# Reading the interface of a three-helix binder on a DUF7668 domain

Two basic side chains of the starting binder reach for the same aspartate, set in a strand of the target. Around that acid lie mostly nonpolar strand residues, a second aspartate, and a loop near the start of the chain.

The target is a DUF7668 domain-containing protein from Gammaproteobacteria, a domain of unknown function: MSQNIVAVEDEHASHPIATDWRPMLAEVVERFVKGDFNLSNPVSGVLPVETDVARHNKDYVTSYGQPLASLSNEVWNSSCAQWMGTHWDIIIDLCTATDGISDLVLTGKVVNINGKAMFTVGLIYVP

The binder is a 64-residue minibinder, and this is its starting sequence: MSINEMKAAIEEAIEKGEVKRLMELLEMVKDDKDALRKIQEHFKGRRTDAAKFYLKFVFDYLNQ

Modelled complex:
């Protein structure tokens, strides 16, 4: 039986990304795989992408030189969430066609509003 | 605290996964962009959860 991970409000240490958030996060990455860094059509639970963020992410991935690939299930073992007092900062390890799990991360934040997780897309880069 | 003492404290907190301690250490240098850049370069490429968050926080301060 796979474990259901719930969001944890722990300011001291990071935790796995909540299981309930993973479908929307994976869908965001699928859009990026297809070259849609702006999320031209909305993704449920995801706020509009800021123009400079989309531009950065497109340029960074292009210059990285390997195409993004769909997230494998293994990314959730190394991806993480940190409670910041009002929201979670999250870091998702990204996959490329060449490397599988790569050095690239997608950052962002999740705010829980009336029981609904709302995701803001952050920057893609190598930490 | 010297930059070398700061680096050693960060290293220890990363190894222990102590994100709150990392935020306390970052607070001490948040207004010193030269120190932040040196720290960023020293810890670049670390892949533990705590290191990834610490480097994200450093990145955010450098770009504020």
């Amino acid at each position: 039986m796979s474990q259901n991970i719930v969001a944890v409000e722990d300011e001291h240490a990071s935790h796995p990304i909540a299981t309930d958030w993973r479908p929307m996060l994976a869908e965001v990455v699928e859009r990026f795989v297809k070259g849609d860094f702006n999320l031209s059509n909305p993704v449920s639970g995801v706020l509009p992408v800021e123009t400079d963020v989309a531009r950065h992410n497109k340029d960074y991935v292009t210059s990285y030189g390997q195409p993004l690939a769909s997230l494998s299930n293994e990314v959730w073992n190394s991806s993480c969430a940190q409670w910041m007092g009002t929201h979670w900062d999250i870091i998702i390890d990204l996959c490329t066609a060449t490397d599988g799990i790569s050095d690239l991360v997608l950052t962002g934040k999740v705010v829980n509003i009336n029981g609904k997780a709302m995701f803001t897309v952050g920057l893609i880069y190598v930490p | 605290m010297s930059i070398n003492e700061m680096k050693a404290a960060i290293e220890e907190a990363i190894e222990k996964g102590e994100v709150k301690r990392l935020m306390e250490l970052l607070e001490m240098v948040k207004d010193d962009k030269d120190a932040l850049r040196k720290i960023q370069e020293h810890f670049k490429g670390r892949r533990t959860d705590a290191a990834k968050f610490y480097l994200k926080f450093v990145f955010d301060y450098l770009n504020q």

The shared acid is the target's Asp93, which forms salt bridges with the binder's Arg47, in a loop, and Lys52, in helix 4. Further along helix 4, Phe53 covers the strands from Cys80 to Ile91, and Lys56 pairs with the target's Asp89. Helix 2 lies along the target's loop at His12.

All structures here are models, and the rankings come from computed scoring of those modelled interfaces, not from measurement. Each candidate is compared with the parent, the best design so far, and replaces it only by ranking better.

## Helix 4 across the strands

The first candidate carries G45V, F53Q and K56H. It ranks far lower than the parent. In the parent, Phe53 covers nonpolar target residues such as Cys80 and Ile91, while Lys56 holds a salt bridge with Asp89. The candidate's pose is too uncertain to read new contacts. A likely factor is polar glutamine replacing a large nonpolar ring, but the three mutations cannot be separated.

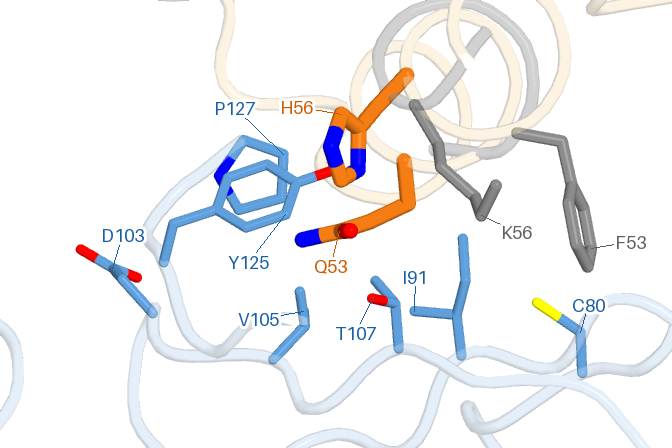
F53Q and K56H laid onto the parent's pose, with the old side chains gray, the new ones orange, and target residues including Cys80, Ile91 and Thr107 blue. These views use one predicted model apiece and draw its polar contacts as dashes; the text follows the consensus of the predictions, so the two can differ.

Next come F53M, F57Q and F59V, all in helix 4. This candidate ranks better and becomes the parent. Met53 keeps most of the strand contacts of Phe53 but gives up Ser14 and Ile90. Gln57 stays against Met84 and adds a hydrogen bond to Asp89, while Val59 meets Tyr125 where Phe59 met Leu123. There is a blemish: the binder's Asp60 now sits close to Asp89, like charge near like. The contacts do not show which mutation brings the predicted gain.

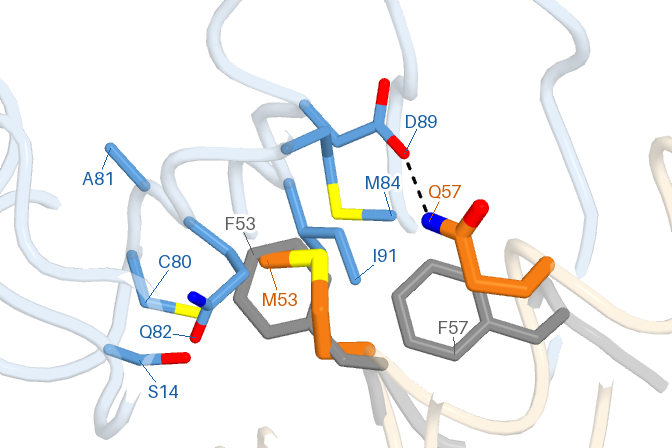
F53M and F57Q beside the target's Cys80, Gln82, Met84, Asp89 and Ile91.

K52E is tested alone. The result is a large predicted loss. Lys52 bonds to the backbone of Ser78, rests against Ile91 and forms a salt bridge with Asp93. Glutamate reverses the charge, so repulsion from Asp93 probably contributes, though no dependable pose shows where Glu52 goes.

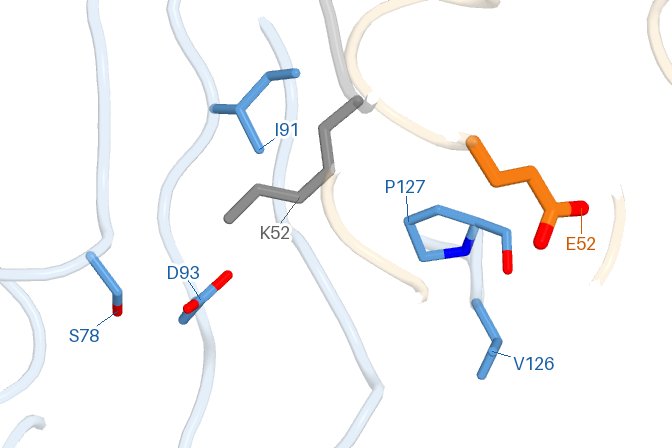
K52E laid onto the parent's pose, near the target's Ser78, Ile91 and Asp93.

The following candidate combines L55F, K56H and Q57E, and it ranks far worse. The parent's Leu55 touches Pro127, Lys56 pairs with Asp89, and Gln57 bonds to that same aspartate. Glu57 would bring a negative charge towards Asp89, a plausible source of trouble. The model settles on no clear pose, and the shares of the three mutations stay unknown.

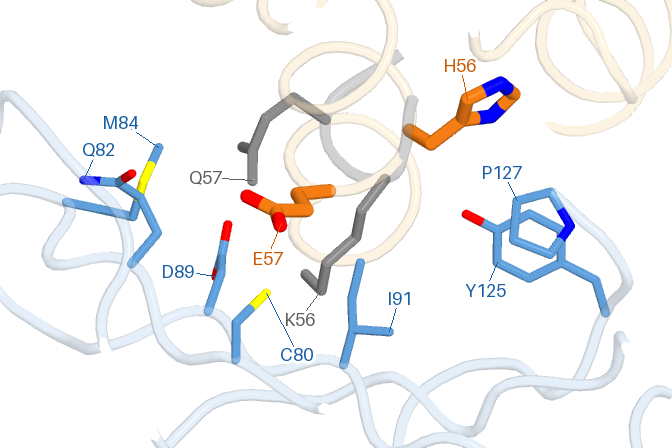
K56H and Q57E near the target's Met84, Asp89 and Ile91.

M53Y, Y54F and Q57F are then made together. The candidate ranks lower than the parent. Tyr53 keeps the strand contacts of Met53 and even gains hydrogen bonds to the backbone there; residue 54 has no steady target contact before or after. Phe57 keeps Met84 but loses the bond to Asp89. Meanwhile Val19 and Lys20, in helix 2, lose contacts with the loop at His12. More hydrogen bonds at Tyr53 evidently do not ensure a better rank.

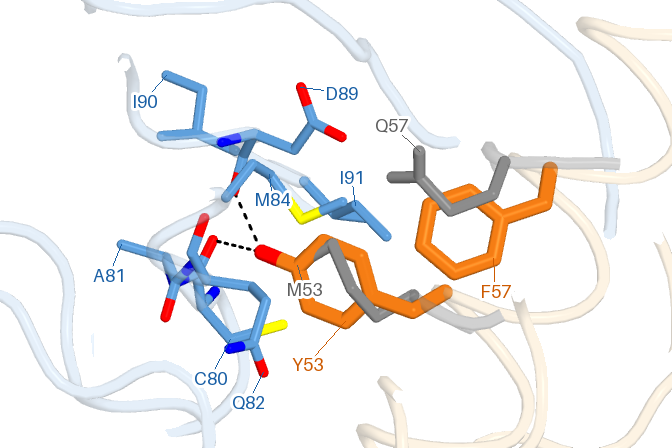
M53Y and Q57F with the target's Cys80, Ala81, Gln82, Met84 and Asp89.

## The basic pair at Asp93

R47G, D49E and K52R change the loop and the start of helix 4. The candidate ranks worse. Arg52 preserves the work of Lys52, including the salt bridge with Asp93, and adds Pro127. Glu49 still touches Cys80 and gains a hydrogen bond to Ser14. Gly47, however, has no side chain to replace Arg47's salt bridge with Asp93 or its bond to the backbone of Asp103. That missing charge is the likeliest cause, though not an isolated one.

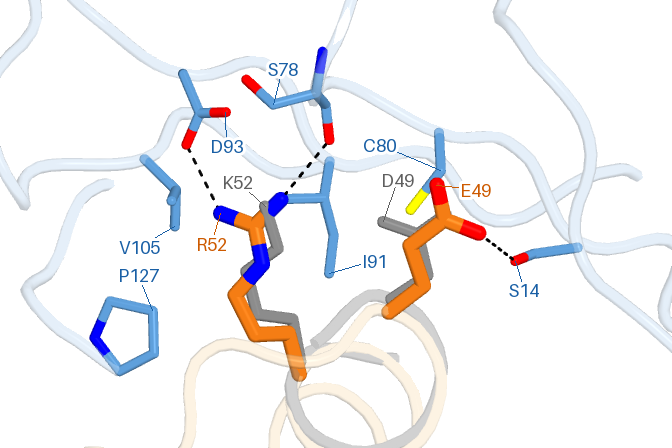
D49E and K52R near the target's Ser14, Ser78, Cys80, Asp93 and Pro127.

E18M, V19I and R47F come next, and the candidate ranks far lower. The whole pose shifts: none of the three new side chains keeps a steady target contact, and Lys52 loses its bond to the backbone of Ser78. Phenylalanine cannot supply the charge that Arg47 offers Asp93, which may be part of the problem, but the mutations at 18 and 19 are mixed in.

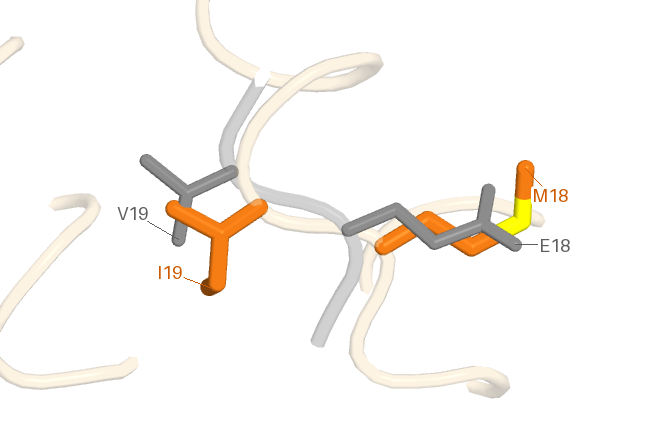
E18M and V19I, with the old binder laid onto the new pose; no target residue is close enough to be drawn.

## Helix 2 along the loop at His12

V19R is a single mutation. It leaves the ranking about level, so the parent stays. Val19 shares a backbone-to-backbone hydrogen bond with His12 and touches Ala13 and Gln82; Arg19 makes only fleeting contact with the target. Lys20 also loses its salt bridge with Glu11. Against that, Asp49 bonds to Ser14, Lys52 reaches Pro127 and Asn63 meets Leu123, so the changes may offset one another.

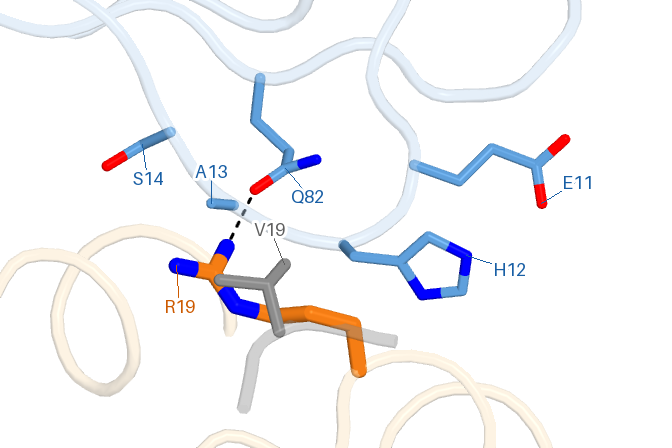
V19R beside the target's Glu11, His12, Ala13, Ser14 and Gln82.

K20Y, R46S and K52L follow as one candidate, which ranks far worse. In the parent, Lys20 pairs with Glu11 and Lys52 with Asp93, while Arg46 has no steady contact. Both contacting lysines lose their positive charge, a reasonable explanation for the loss, but no reliable pose confirms it.

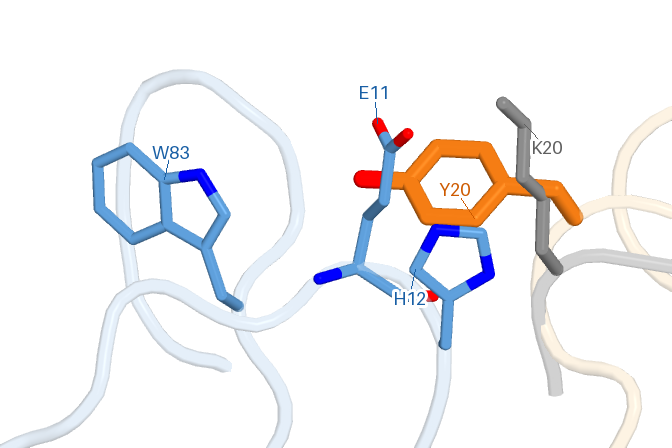
K20Y laid onto the parent's pose, near the target's Glu11, His12 and Trp83.

With K20E, Q57F and V59D, the candidate again ranks far lower. Glu20 would face Glu11 where Lys20 formed a salt bridge, and Asp59 would put a charge where Val59 touches Tyr125. Like charges at Glu11 could account for some of the loss. The pose is unresolved, so neither this nor the effect of Phe57 can be checked here.

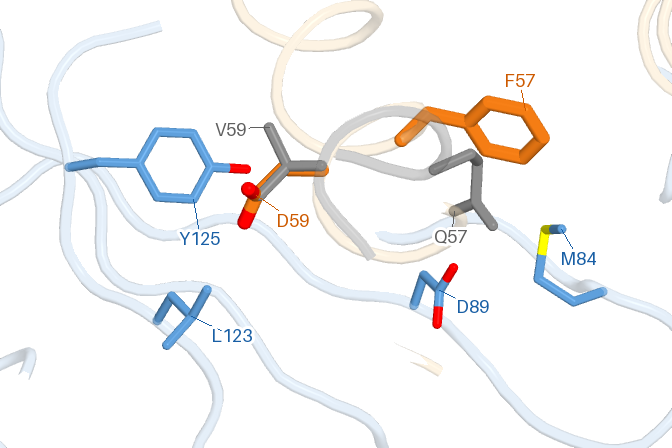
Q57F and V59D laid onto the parent's pose, near the target's Met84, Asp89, Leu123 and Tyr125.

## Arg47 and Phe57, each alone

R47Y changes only the loop. The predicted loss is large. Arg47 holds Asp93 by a salt bridge, bonds to the backbone of Asp103 and lies against Pro127. Tyrosine has size but no positive charge for Asp93, the probable weakness; its own contacts cannot be read with confidence.

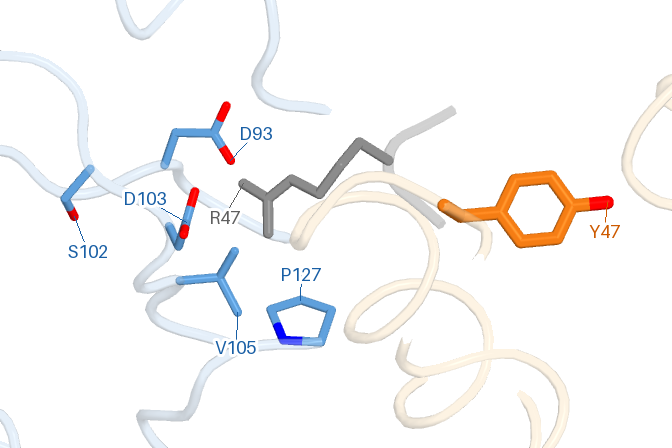
R47Y laid onto the parent's pose, near the target's Asp93, Ser102, Asp103 and Pro127.

Q57F now stands by itself in helix 4. This candidate ranks better and becomes the parent. Phe57 keeps the contact with Met84 while giving up Gln57's hydrogen bond to Asp89, and Lys20 regains a backbone-to-backbone bond with His12. A nonpolar ring probably suits Met84 better than a polar amide does. It also suggests that the earlier loss with M53Y, Y54F and Q57F came from the other two mutations, or from the combination.

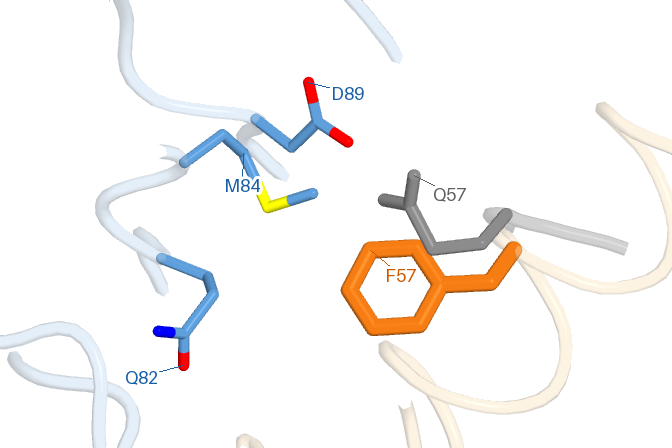
Q57F beside the target's Gln82, Met84 and Asp89.

## Helix 2, the loop and helix 4 together

M23Q, G45R and L55Q touch all three regions, and the candidate ranks far worse. Met23 rests on Met84, Leu55 on Pro127, and Gly45 shares a backbone-to-backbone hydrogen bond with Pro127. Polar glutamines are likely poorer partners for those nonpolar residues, but without a trustworthy pose the effect of G45R cannot be set apart.

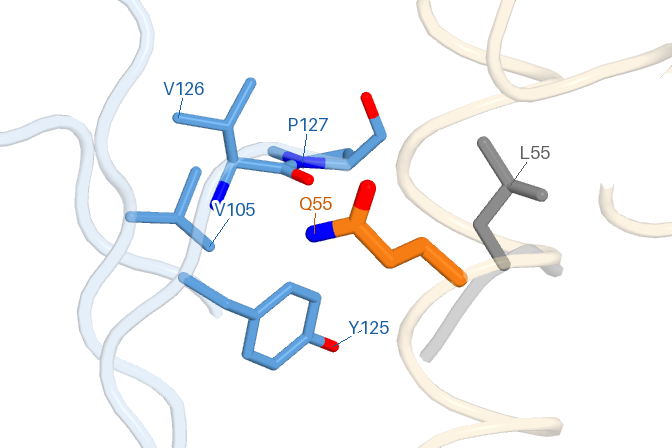
L55Q laid onto the parent's pose, near the target's Val105, Tyr125 and Pro127.

V19T, G45K and M53Y make up the next candidate. It falls far below the parent. The positions involved serve His12, Pro127 and the strand face around Cys80, respectively. The new contacts are unclear, and nothing in the model singles out one mutation as the cause.

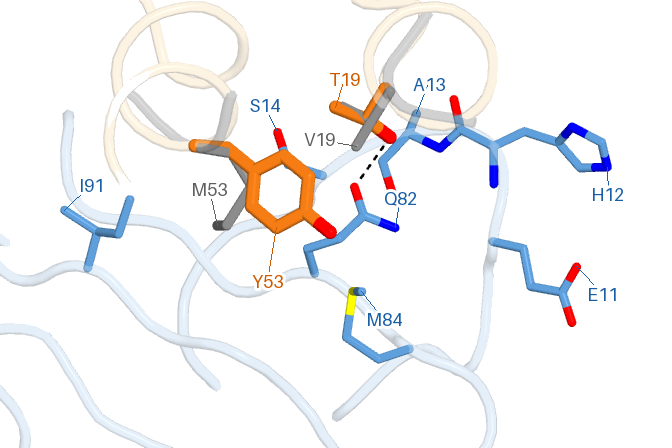
V19T and M53Y near the target's His12, Ala13, Gln82 and Ile91.

M23F, K44Q and R47D are combined next, with a large predicted loss. Lys44 has only marginal contact with Pro127, and Met23 sits on Met84. Asp47 would place a negative charge near Asp93 and Asp103, where Arg47 was attractive, so repulsion is a fair inference. The pose is again too uncertain to test it.

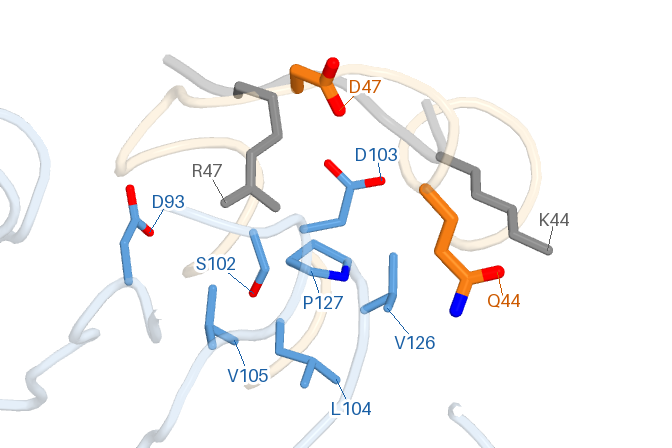
K44Q and R47D laid onto the parent's pose, near the target's Asp93, Asp103 and Pro127.

K20L returns to helix 2 as a single mutation and ranks lower than the parent. Leu20 still touches Glu11 and His12, but the salt bridge with Glu11 and the backbone bond to His12 are gone. Losing the charge may matter, though V19R also broke that salt bridge without changing the rank.

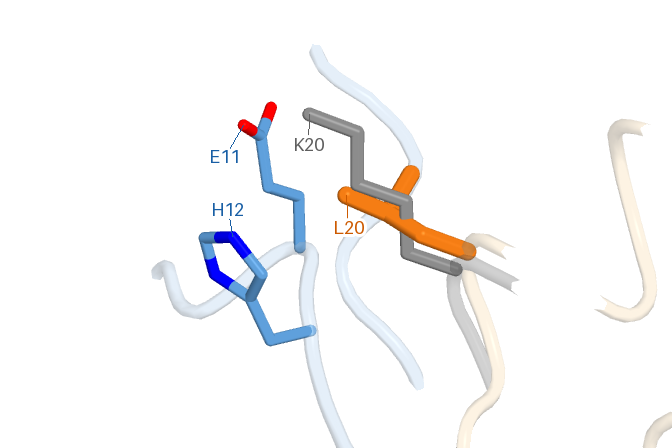
K20L beside the target's Glu11 and His12.

R47K, L55K and F57W form another candidate, and it ranks far worse. Lys47 pairs with Asp103 but no longer with Asp93. Lys55 still touches Pro127; Trp57 keeps Met84 and adds Gln82 and a bond to Asp89. Val19 and Lys20 both lose their backbone bonds to His12. The lost link to Asp93 may contribute, but the mutations remain entangled.

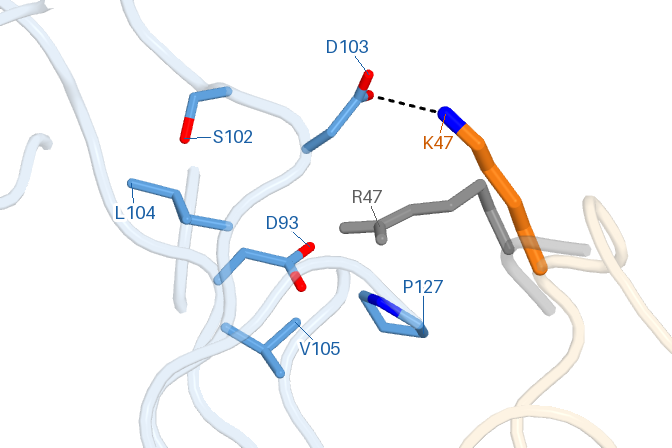
R47K near the target's Asp93, Asp103, Leu104 and Pro127.

The best design overall is therefore the parent that Q57F produced. It ranks far better than the start and differs from it by F53M and F59V: MSINEMKAAIEEAIEKGEVKRLMELLEMVKDDKDALRKIQEHFKGRRTDAAKMYLKFVVDYLNQ

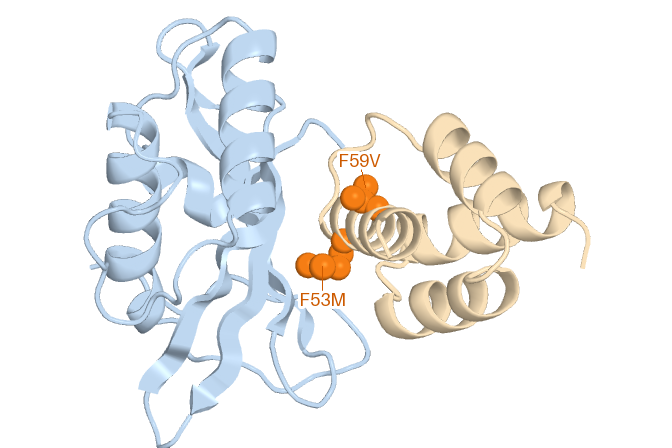
The whole final complex, target pale blue and binder pale orange, with Met53 and Val59, the side chains that differ from the start, as orange spheres.

## What this target wants from a binder

The predictions favor positive charge facing Asp93. Arginine at 47 is the best choice tried, and lysine at 52 should not become acidic; arginine there keeps the same contacts, but was tested only in company. Lysine at 20 is favored over leucine beside Glu11, while position 19 tolerates arginine.

On the strand face, methionine at 53 and valine at 59 are favored as a pair over two phenylalanines; their separate shares are unknown. Phenylalanine at 57 is preferred to glutamine against Met84. Lys56, paired with Asp89, is worth keeping, since both candidates with histidine there rank far lower, though never with that mutation alone. The same caution covers Met23, Gly45 and Leu55.

The main things to avoid are acids facing Asp93 and the loss of Arg47's charge. Extra hydrogen bonds are no guarantee of a better rank. The binder's Asp60, still close to Asp89, was never varied and remains an open question.